The target is a bacterial ferredoxin: MARGQNEFTTDPKSKVKIKVINELCISAGTCIIKAPGTFDLDEAGIAYVKDGTWDDALDIIEAAKSCPTTAIIIEDMNGNQIWPAKKE

The starting binder is a nanobody, numbered sequentially along its chain: QVQLQESGGGLVQAGGSLRLSCAASGTTVSDNPTGWYRQAPGKEREFVAAINEVGSTEYADSVKGRFTISRDNAKNTVYLQMNSLKPEDTAVYYCAVIDWSTEYYEYRKYWGQGTQVTVSS

Here is the predicted structure of the unmutated complex.
Amino acid sequence: MARGQNEFTTDPKSKVKIKVINELCISAGTCIIKAPGTFDLDEAGIAYVKDGTWDDALDIIEAAKSCPTTAIIIEDMNGNQIWPAKKE
Amino acid sequence: QVQLQESGGGLVQAGGSLRLSCAASGTTVSDNPTGWYRQAPGKEREFVAAINEVGSTEYADSVKGRFTISRDNAKNTVYLQMNSLKPEDTAVYYCAVIDWSTEYYEYRKYWGQGTQVTVSS
Repeated sequence: MARGQNEFTTDPKSKVKIKVINELCISAGTCIIKAPGTFDLDEAGIAYVKDGTWDDALDIIEAAKSCPTTAIIIEDMNGNQIWPAKKE
Repeated sequence: QVQLQESGGGLVQAGGSLRLSCAASGTTVSDNPTGWYRQAPGKEREFVAAINEVGSTEYADSVKGRFTISRDNAKNTVYLQMNSLKPEDTAVYYCAVIDWSTEYYEYRKYWGQGTQVTVSS
């Protein structure tokens, strides 16, 4: 599995945790458009998190919101859910 | 209990239009990603279109420009407007919802029973 697939990963600059839920990914590529420094597609067309310097946290969150199946989960560094929004 | 009921399928000549509906109960289409998938005989089920909680949409390349997904939150219903239909669009069309639990990161995927779309040449 590539970085961030079905498993949280993090970067010191962006200060968020990212997990891609592989089974929900439809290879739409919207996250790459929104956060090209953070996301790419693997050979199967599933989003993964790139090595190196990520985009800023706000861009990463907007990339996650652009996924039409909500396949990308974002937490802060304390493990609090940022996206998808927690239901009350 | 989450239930999805598709409707609007039928027989149509190539070049025609149909609108599919997916009425949901036990879940809320405004709060959960919803999409359309299709399965032709002898083929794997494939993605057609989806819309998420914030209104972001995406389409399979094969339907882009011809199909439009939308929703009516008051009716708790998702639609697929299918224009310029081709024989290749012949399939059973399924509605699906990804229902996010109040539990930490839990979700369940629910499917409708499907509606047949047949496009004659």

All structures and effects on binding described here come from a model's predictions, and none has been measured.

Round 1 combines E53→N in CDR2 with Y107→M in CDR3. The binder's E53 hydrogen-bonds to target T70 and rests against W83, while its Y107 lies on target I21, E23 and L24 and hydrogen-bonds to E23. The mutant is predicted to bind more weakly, so the starting design remains the current lead. No reliable bound structure emerges. A shorter side chain at 53 or the missing ring at 107 could be responsible.

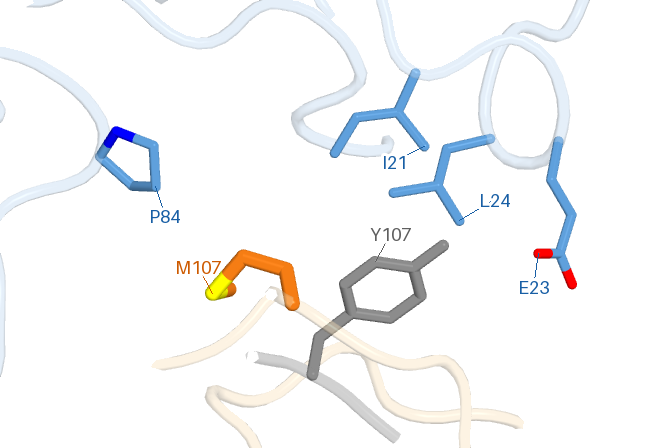
Y107→M beside target I21, E23, L24 and P84, with the old side chain in gray, the new one in orange and target residues in blue. Throughout, dashed lines are the polar contacts of just the one model drawn; only those that persist from model to model count as bonds in the text.

Round 2 pairs E53→Q, at the contact with target T70 and W83, with E58→Y, also in CDR2, where the glutamate touches target A28 and P68. Predicted affinity is higher, and both mutations enter the current lead. Q53 preserves the glutamate's contacts without its charge, and Y58 extends to target I26. A ring plausibly suits this nonpolar patch better than a carboxylate, although either mutation could supply the gain.

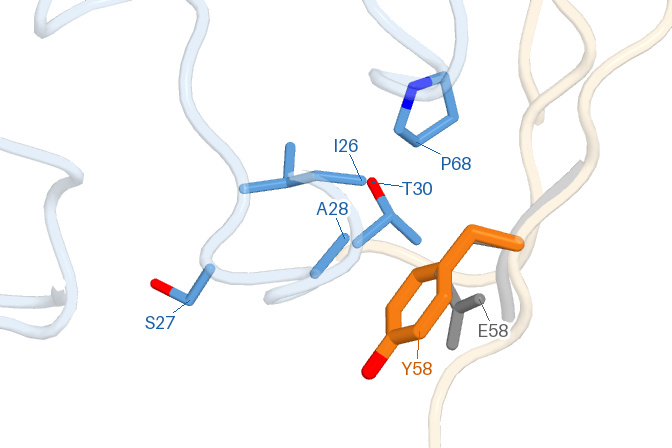
E58→Y with target I26, S27, A28, T30 and P68.

Round 3 makes S101→T and Y105→W in CDR3. S101 has no lasting contact with the target, whereas Y105 meets target F8, I73, E75 and Q81 and hydrogen-bonds to E75. This design is predicted to bind more tightly and becomes the current lead. W105 retains those interactions and adds target W83 and P84, the binder's Y104 settles against E75, and T101 merely grazes target K87. The larger ring's reach is a likely explanation, though its effect is not separated from that of T101.

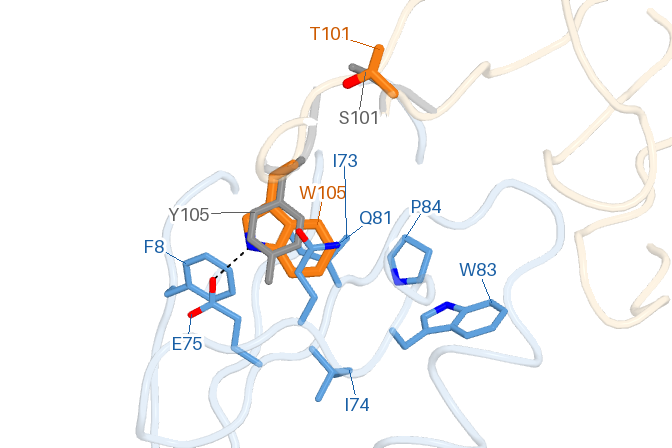
Y105→W and S101→T, with target F8, I73, E75, Q81, W83 and P84.

Round 4 restores two starting residues through Y58→E and W105→Y, replacing the rings that reach target I26 and the W83–P84 pair, respectively. Predicted affinity is much lower, and both reversions are discarded. E58 loses I26, Y105 holds only target F8 and I73, and the binder's Y104 leaves E75. Since Q53 and T101 are still present, the result suggests that at least one of the two replaced rings matters greatly.

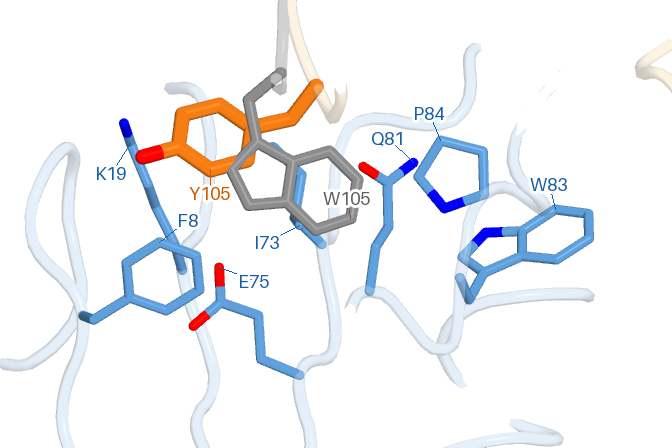
W105→Y with target F8, I73, E75, Q81, W83 and P84.

Round 5 tests W105→A alone, removing the indole that spans target F8, I73, E75, Q81, W83 and P84. The variant is predicted to bind worse, and tryptophan stays. Alanine manages only a backbone hydrogen bond to target Q81, and neighboring Y104 loses its hold on E75. The indole probably both covers this surface and helps position the loop.

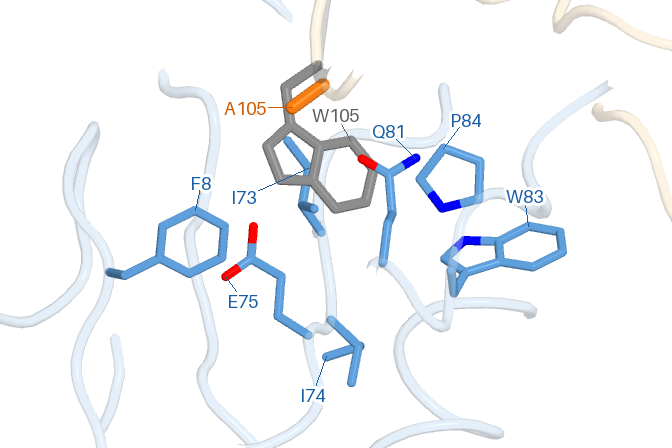
W105→A with target F8, I73, E75, Q81, W83 and P84.

In round 6, Y107→N replaces the tyrosine that covers target I21 and L24 and hydrogen-bonds to E23. Predicted affinity falls sharply, so Y107 is retained. Asparagine only brushes I21 and L24 and makes no bond to E23. Although it can donate hydrogen bonds, it is apparently too short to reach this partner and too small and polar to cover the hydrophobic side chains.

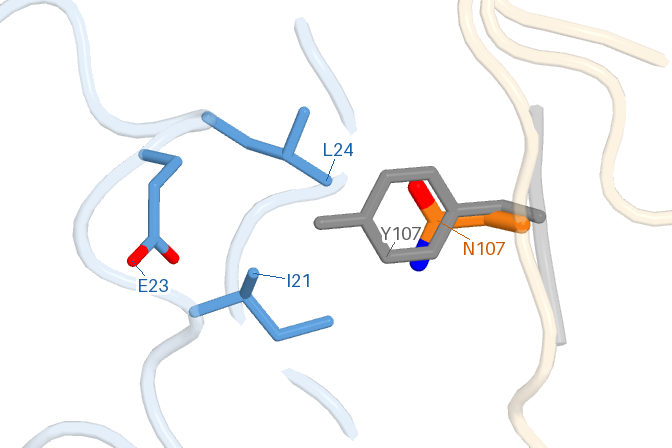
Y107→N with target I21, E23 and L24.

Round 7 introduces P33→R in CDR1, where the proline sits against target T69 and T70. The mutant is predicted to bind far more weakly and is set aside. The model cannot place it on the target with confidence. A long, charged side chain may not fit the space occupied by proline, and the loop may also miss proline's rigidity.

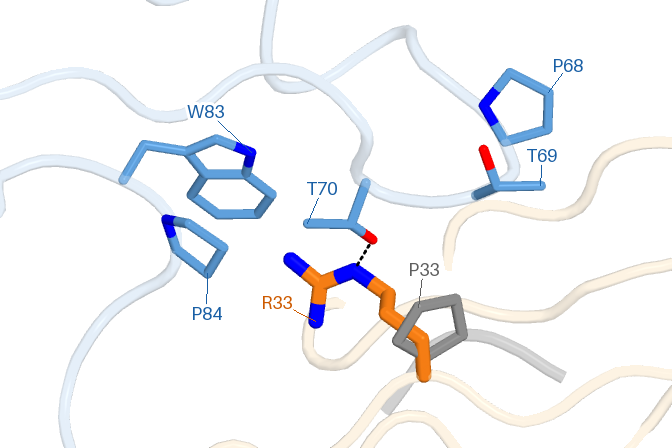
P33→R with target P68, T69, T70, W83 and P84.

Round 8 joins N52→E in CDR2 with Y107→F. The binder's N52 hydrogen-bonds to the backbone of target K65 and C67 and touches P68, while the hydroxyl of Y107 is the natural partner for target E23. The pair is predicted to bind much worse, leaving the current lead unchanged. Its binding mode is uncertain. Both mutations remove a side-chain hydrogen-bond donor, which may explain the loss, but the cost of each is unknown.

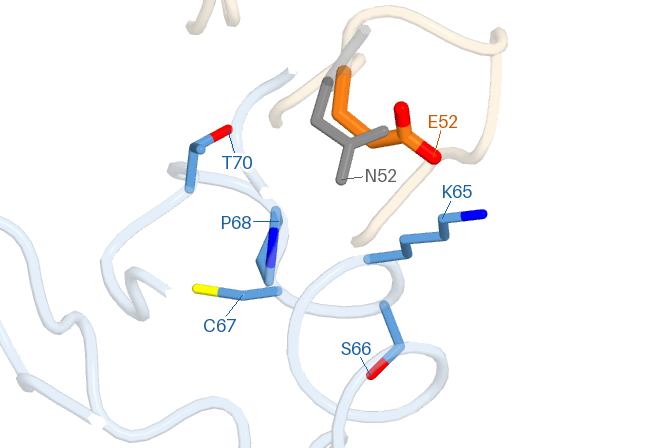
N52→E with target K65, S66, C67, P68 and T70.

Round 9 tries Y58→W and Y107→E, changing the tyrosine on target I26, A28 and P68 and the one on I21, E23 and L24. Predicted affinity is far lower, and neither mutation is kept. Again there is no dependable structure to inspect. Glutamate at 107 would bring negative charge near target E23, a plausible penalty that leaves the merit of tryptophan at 58 unresolved.

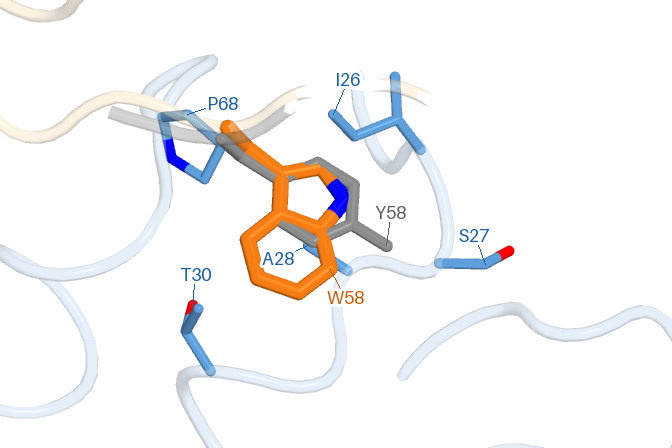
Y58→W with target I26, S27, A28, T30 and P68.

Round 10 trims a methyl group with T102→S, at a CDR3 position touching target K87. The design is predicted to bind better and takes over as the current lead. Serine still touches K87, while the binder loses a salt bridge from D99 to K87 and the packing of Y104 against target E75. These contacts do not explain the improvement.

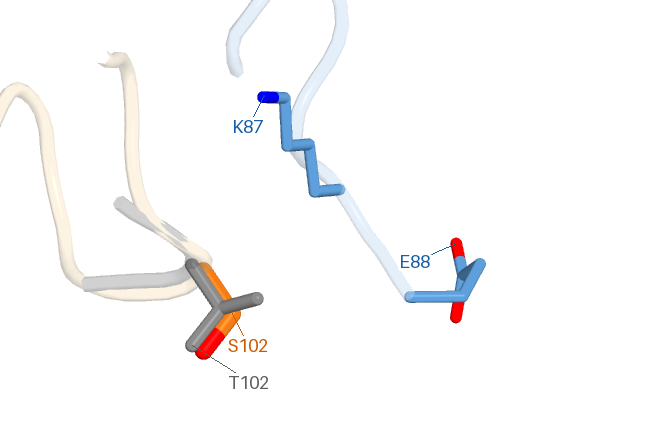
T102→S with target K87 and E88.

Round 11 applies Q53→E and W105→Y. The glutamine contacts target T70 and W83, and the tryptophan covers the surface from target F8 and I73 to W83 and P84. With these reversions the binder is predicted to bind more weakly, so both are dropped. E53 reproduces the glutamine's contacts. Y105 still hydrogen-bonds to target E75 but gives up I74, W83 and P84, and elsewhere binder S102 and Y107 lose packing against K87 and E23, respectively. The smaller ring fits the pattern of round 4, though the charge at 53 may contribute.

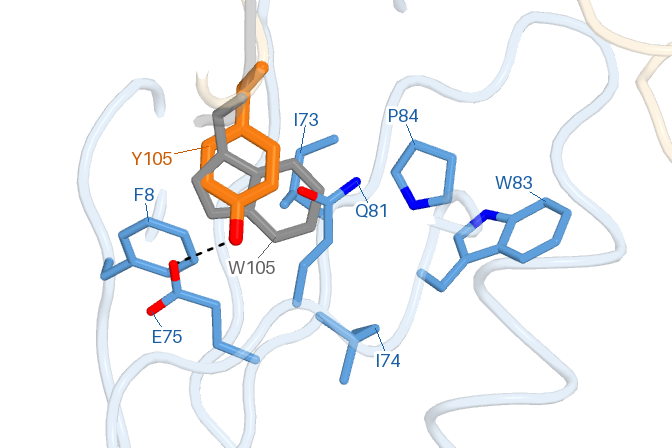
W105→Y with target F8, I73, I74, E75, Q81, W83 and P84.

Round 12 combines D31→Y in CDR1, where aspartate just skims target K87, with Y58→R over target I26, A28 and P68. Predicted affinity drops steeply, and the current lead stands. Y31 finds no stable partner, while R58 keeps the tyrosine's contacts and adds a hydrogen bond to the backbone of target S27. Binder N32 and S102 let go of K87 and W105 leaves I74, although D99 regains its salt bridge and Y104 its packing. Disruption around K87 or a charge on the nonpolar patch may outweigh the new bonds.

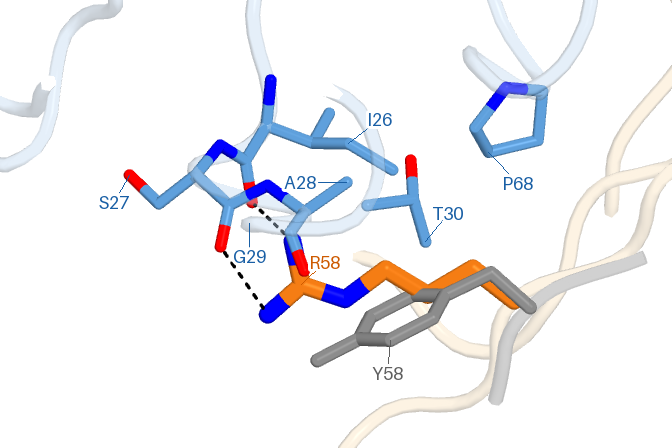
Y58→R with target I26, S27, A28, T30 and P68.

Round 13 makes N32→R, replacing a CDR1 asparagine that hydrogen-bonds to target K87. This variant is predicted to bind far worse and is not carried forward. The arginine puts positive charge beside the lysine. Binder D31 gains a salt bridge to K87, but W100 loses its backbone hydrogen bond to that residue and its contact with target I21 and I73. Repulsion and added bulk probably unsettle the adjacent CDR3.

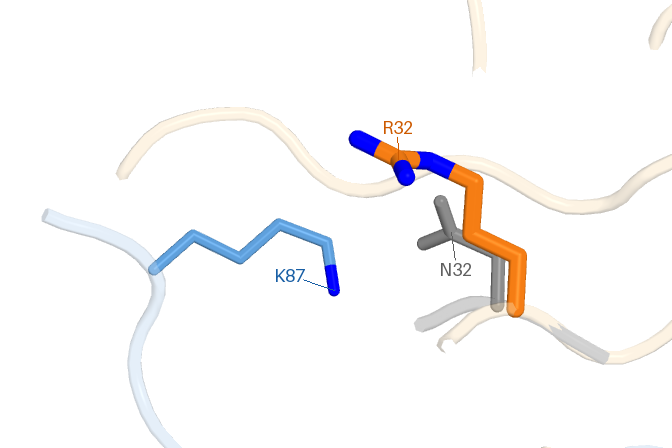
N32→R with target K87.

In round 14, S102→D puts an acid in place of the serine touching target K87. Predicted affinity is essentially unchanged, and the current lead keeps serine. Aspartate makes only glancing contact with target K86 and K87, while binder Y104 returns to pack against E75. No salt bridge forms, suggesting that an opposite charge offers little unless it is well placed.

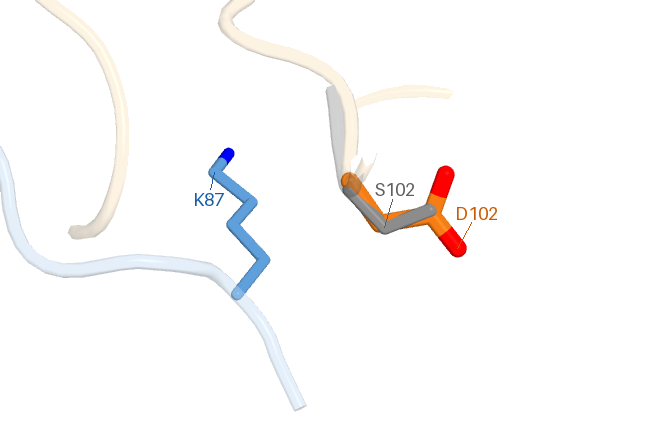
S102→D with target K87.

Round 15 couples V54→N in CDR2 with S102→W. The valine nestles against target K65 and W83, and the serine against K87. The result is predicted to bind much more weakly and is discarded. N54 loses W83 and scarcely reaches K65, and binder S56 loses its hydrogen bond to the K65 backbone. W102 only skirts target K86, K87 and E88. The loosened CDR2 is a plausible cause, but bulk at 102 may share the blame.

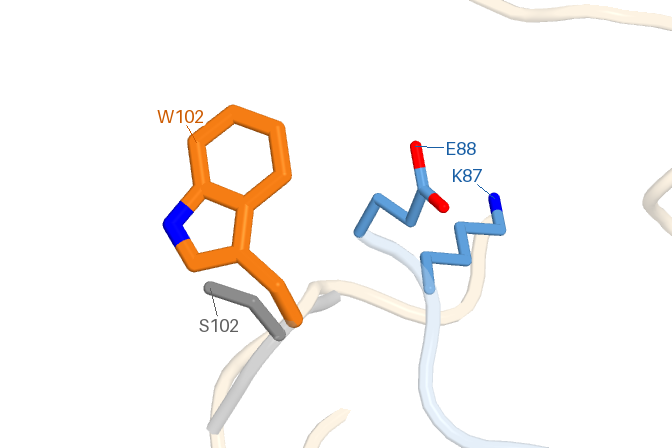
S102→W with target K87 and E88.

Round 16 brings together P33→V, against target T69 and T70, and Y107→M, against I21, E23 and L24. Predicted affinity is much lower, so neither is adopted. The model yields no trustworthy complex. Both replacements are hydrophobic, which suggests that at one or both sites, shape or hydrogen bonding matters too.

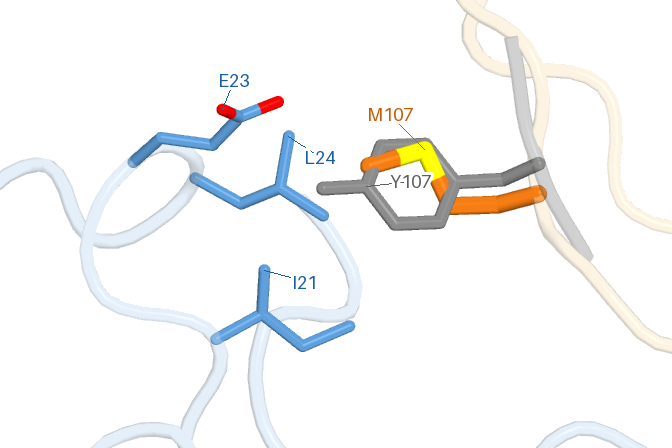
Y107→M with target I21, E23 and L24.

The best design is the one from round 10, carrying E53→Q, E58→Y, S101→T, T102→S and Y105→W. It has a confidently modelled interface and is predicted to bind far more tightly than the start.

Its sequence is: QVQLQESGGGLVQAGGSLRLSCAASGTTVSDNPTGWYRQAPGKEREFVAAINQVGSTYYADSVKGRFTISRDNAKNTVYLQMNSLKPEDTAVYYCAVIDWTSEYWEYRKYWGQGTQVTVSS

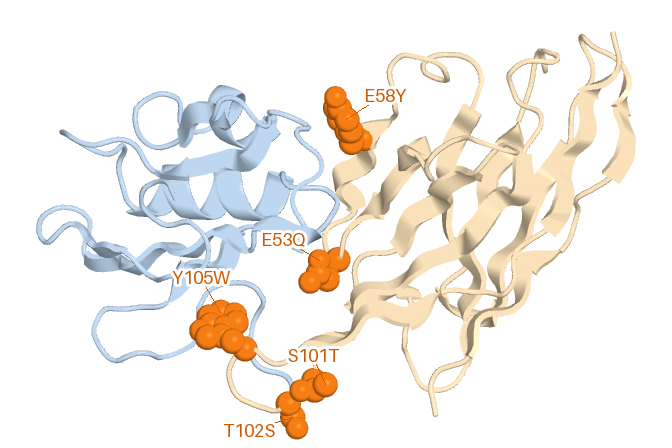
The final complex, with the target in pale blue, the binder in pale orange and the side chains that differ from the start as orange spheres.

Against this ferredoxin, the predictions favor aromatic side chains on the hydrophobic patches: tryptophan at binder position 105 across target F8, I73, W83 and P84, and tyrosine at 107 over I21 and L24, hydrogen-bonding to E23. Tyrosine at 58, on target I26, A28 and P68, is also favored, though never tested alone. W100, never mutated, covers target I21, T70, I73 and P84.

Around target K65 to T70, the favored binder residues are compact or neutral: P33, V54, and the hydrogen-bonding N52, Q53 and S56, with the evidence mostly from paired mutations or modelled contacts. Near target K87, the predictions favor asparagine at 32 and a small polar residue at 102, where serine and aspartate fare alike. They argue against arginine at 32 or 33, against shrinking the rings at 105 and 107, and against assuming that an extra hydrogen bond or salt bridge makes a better design.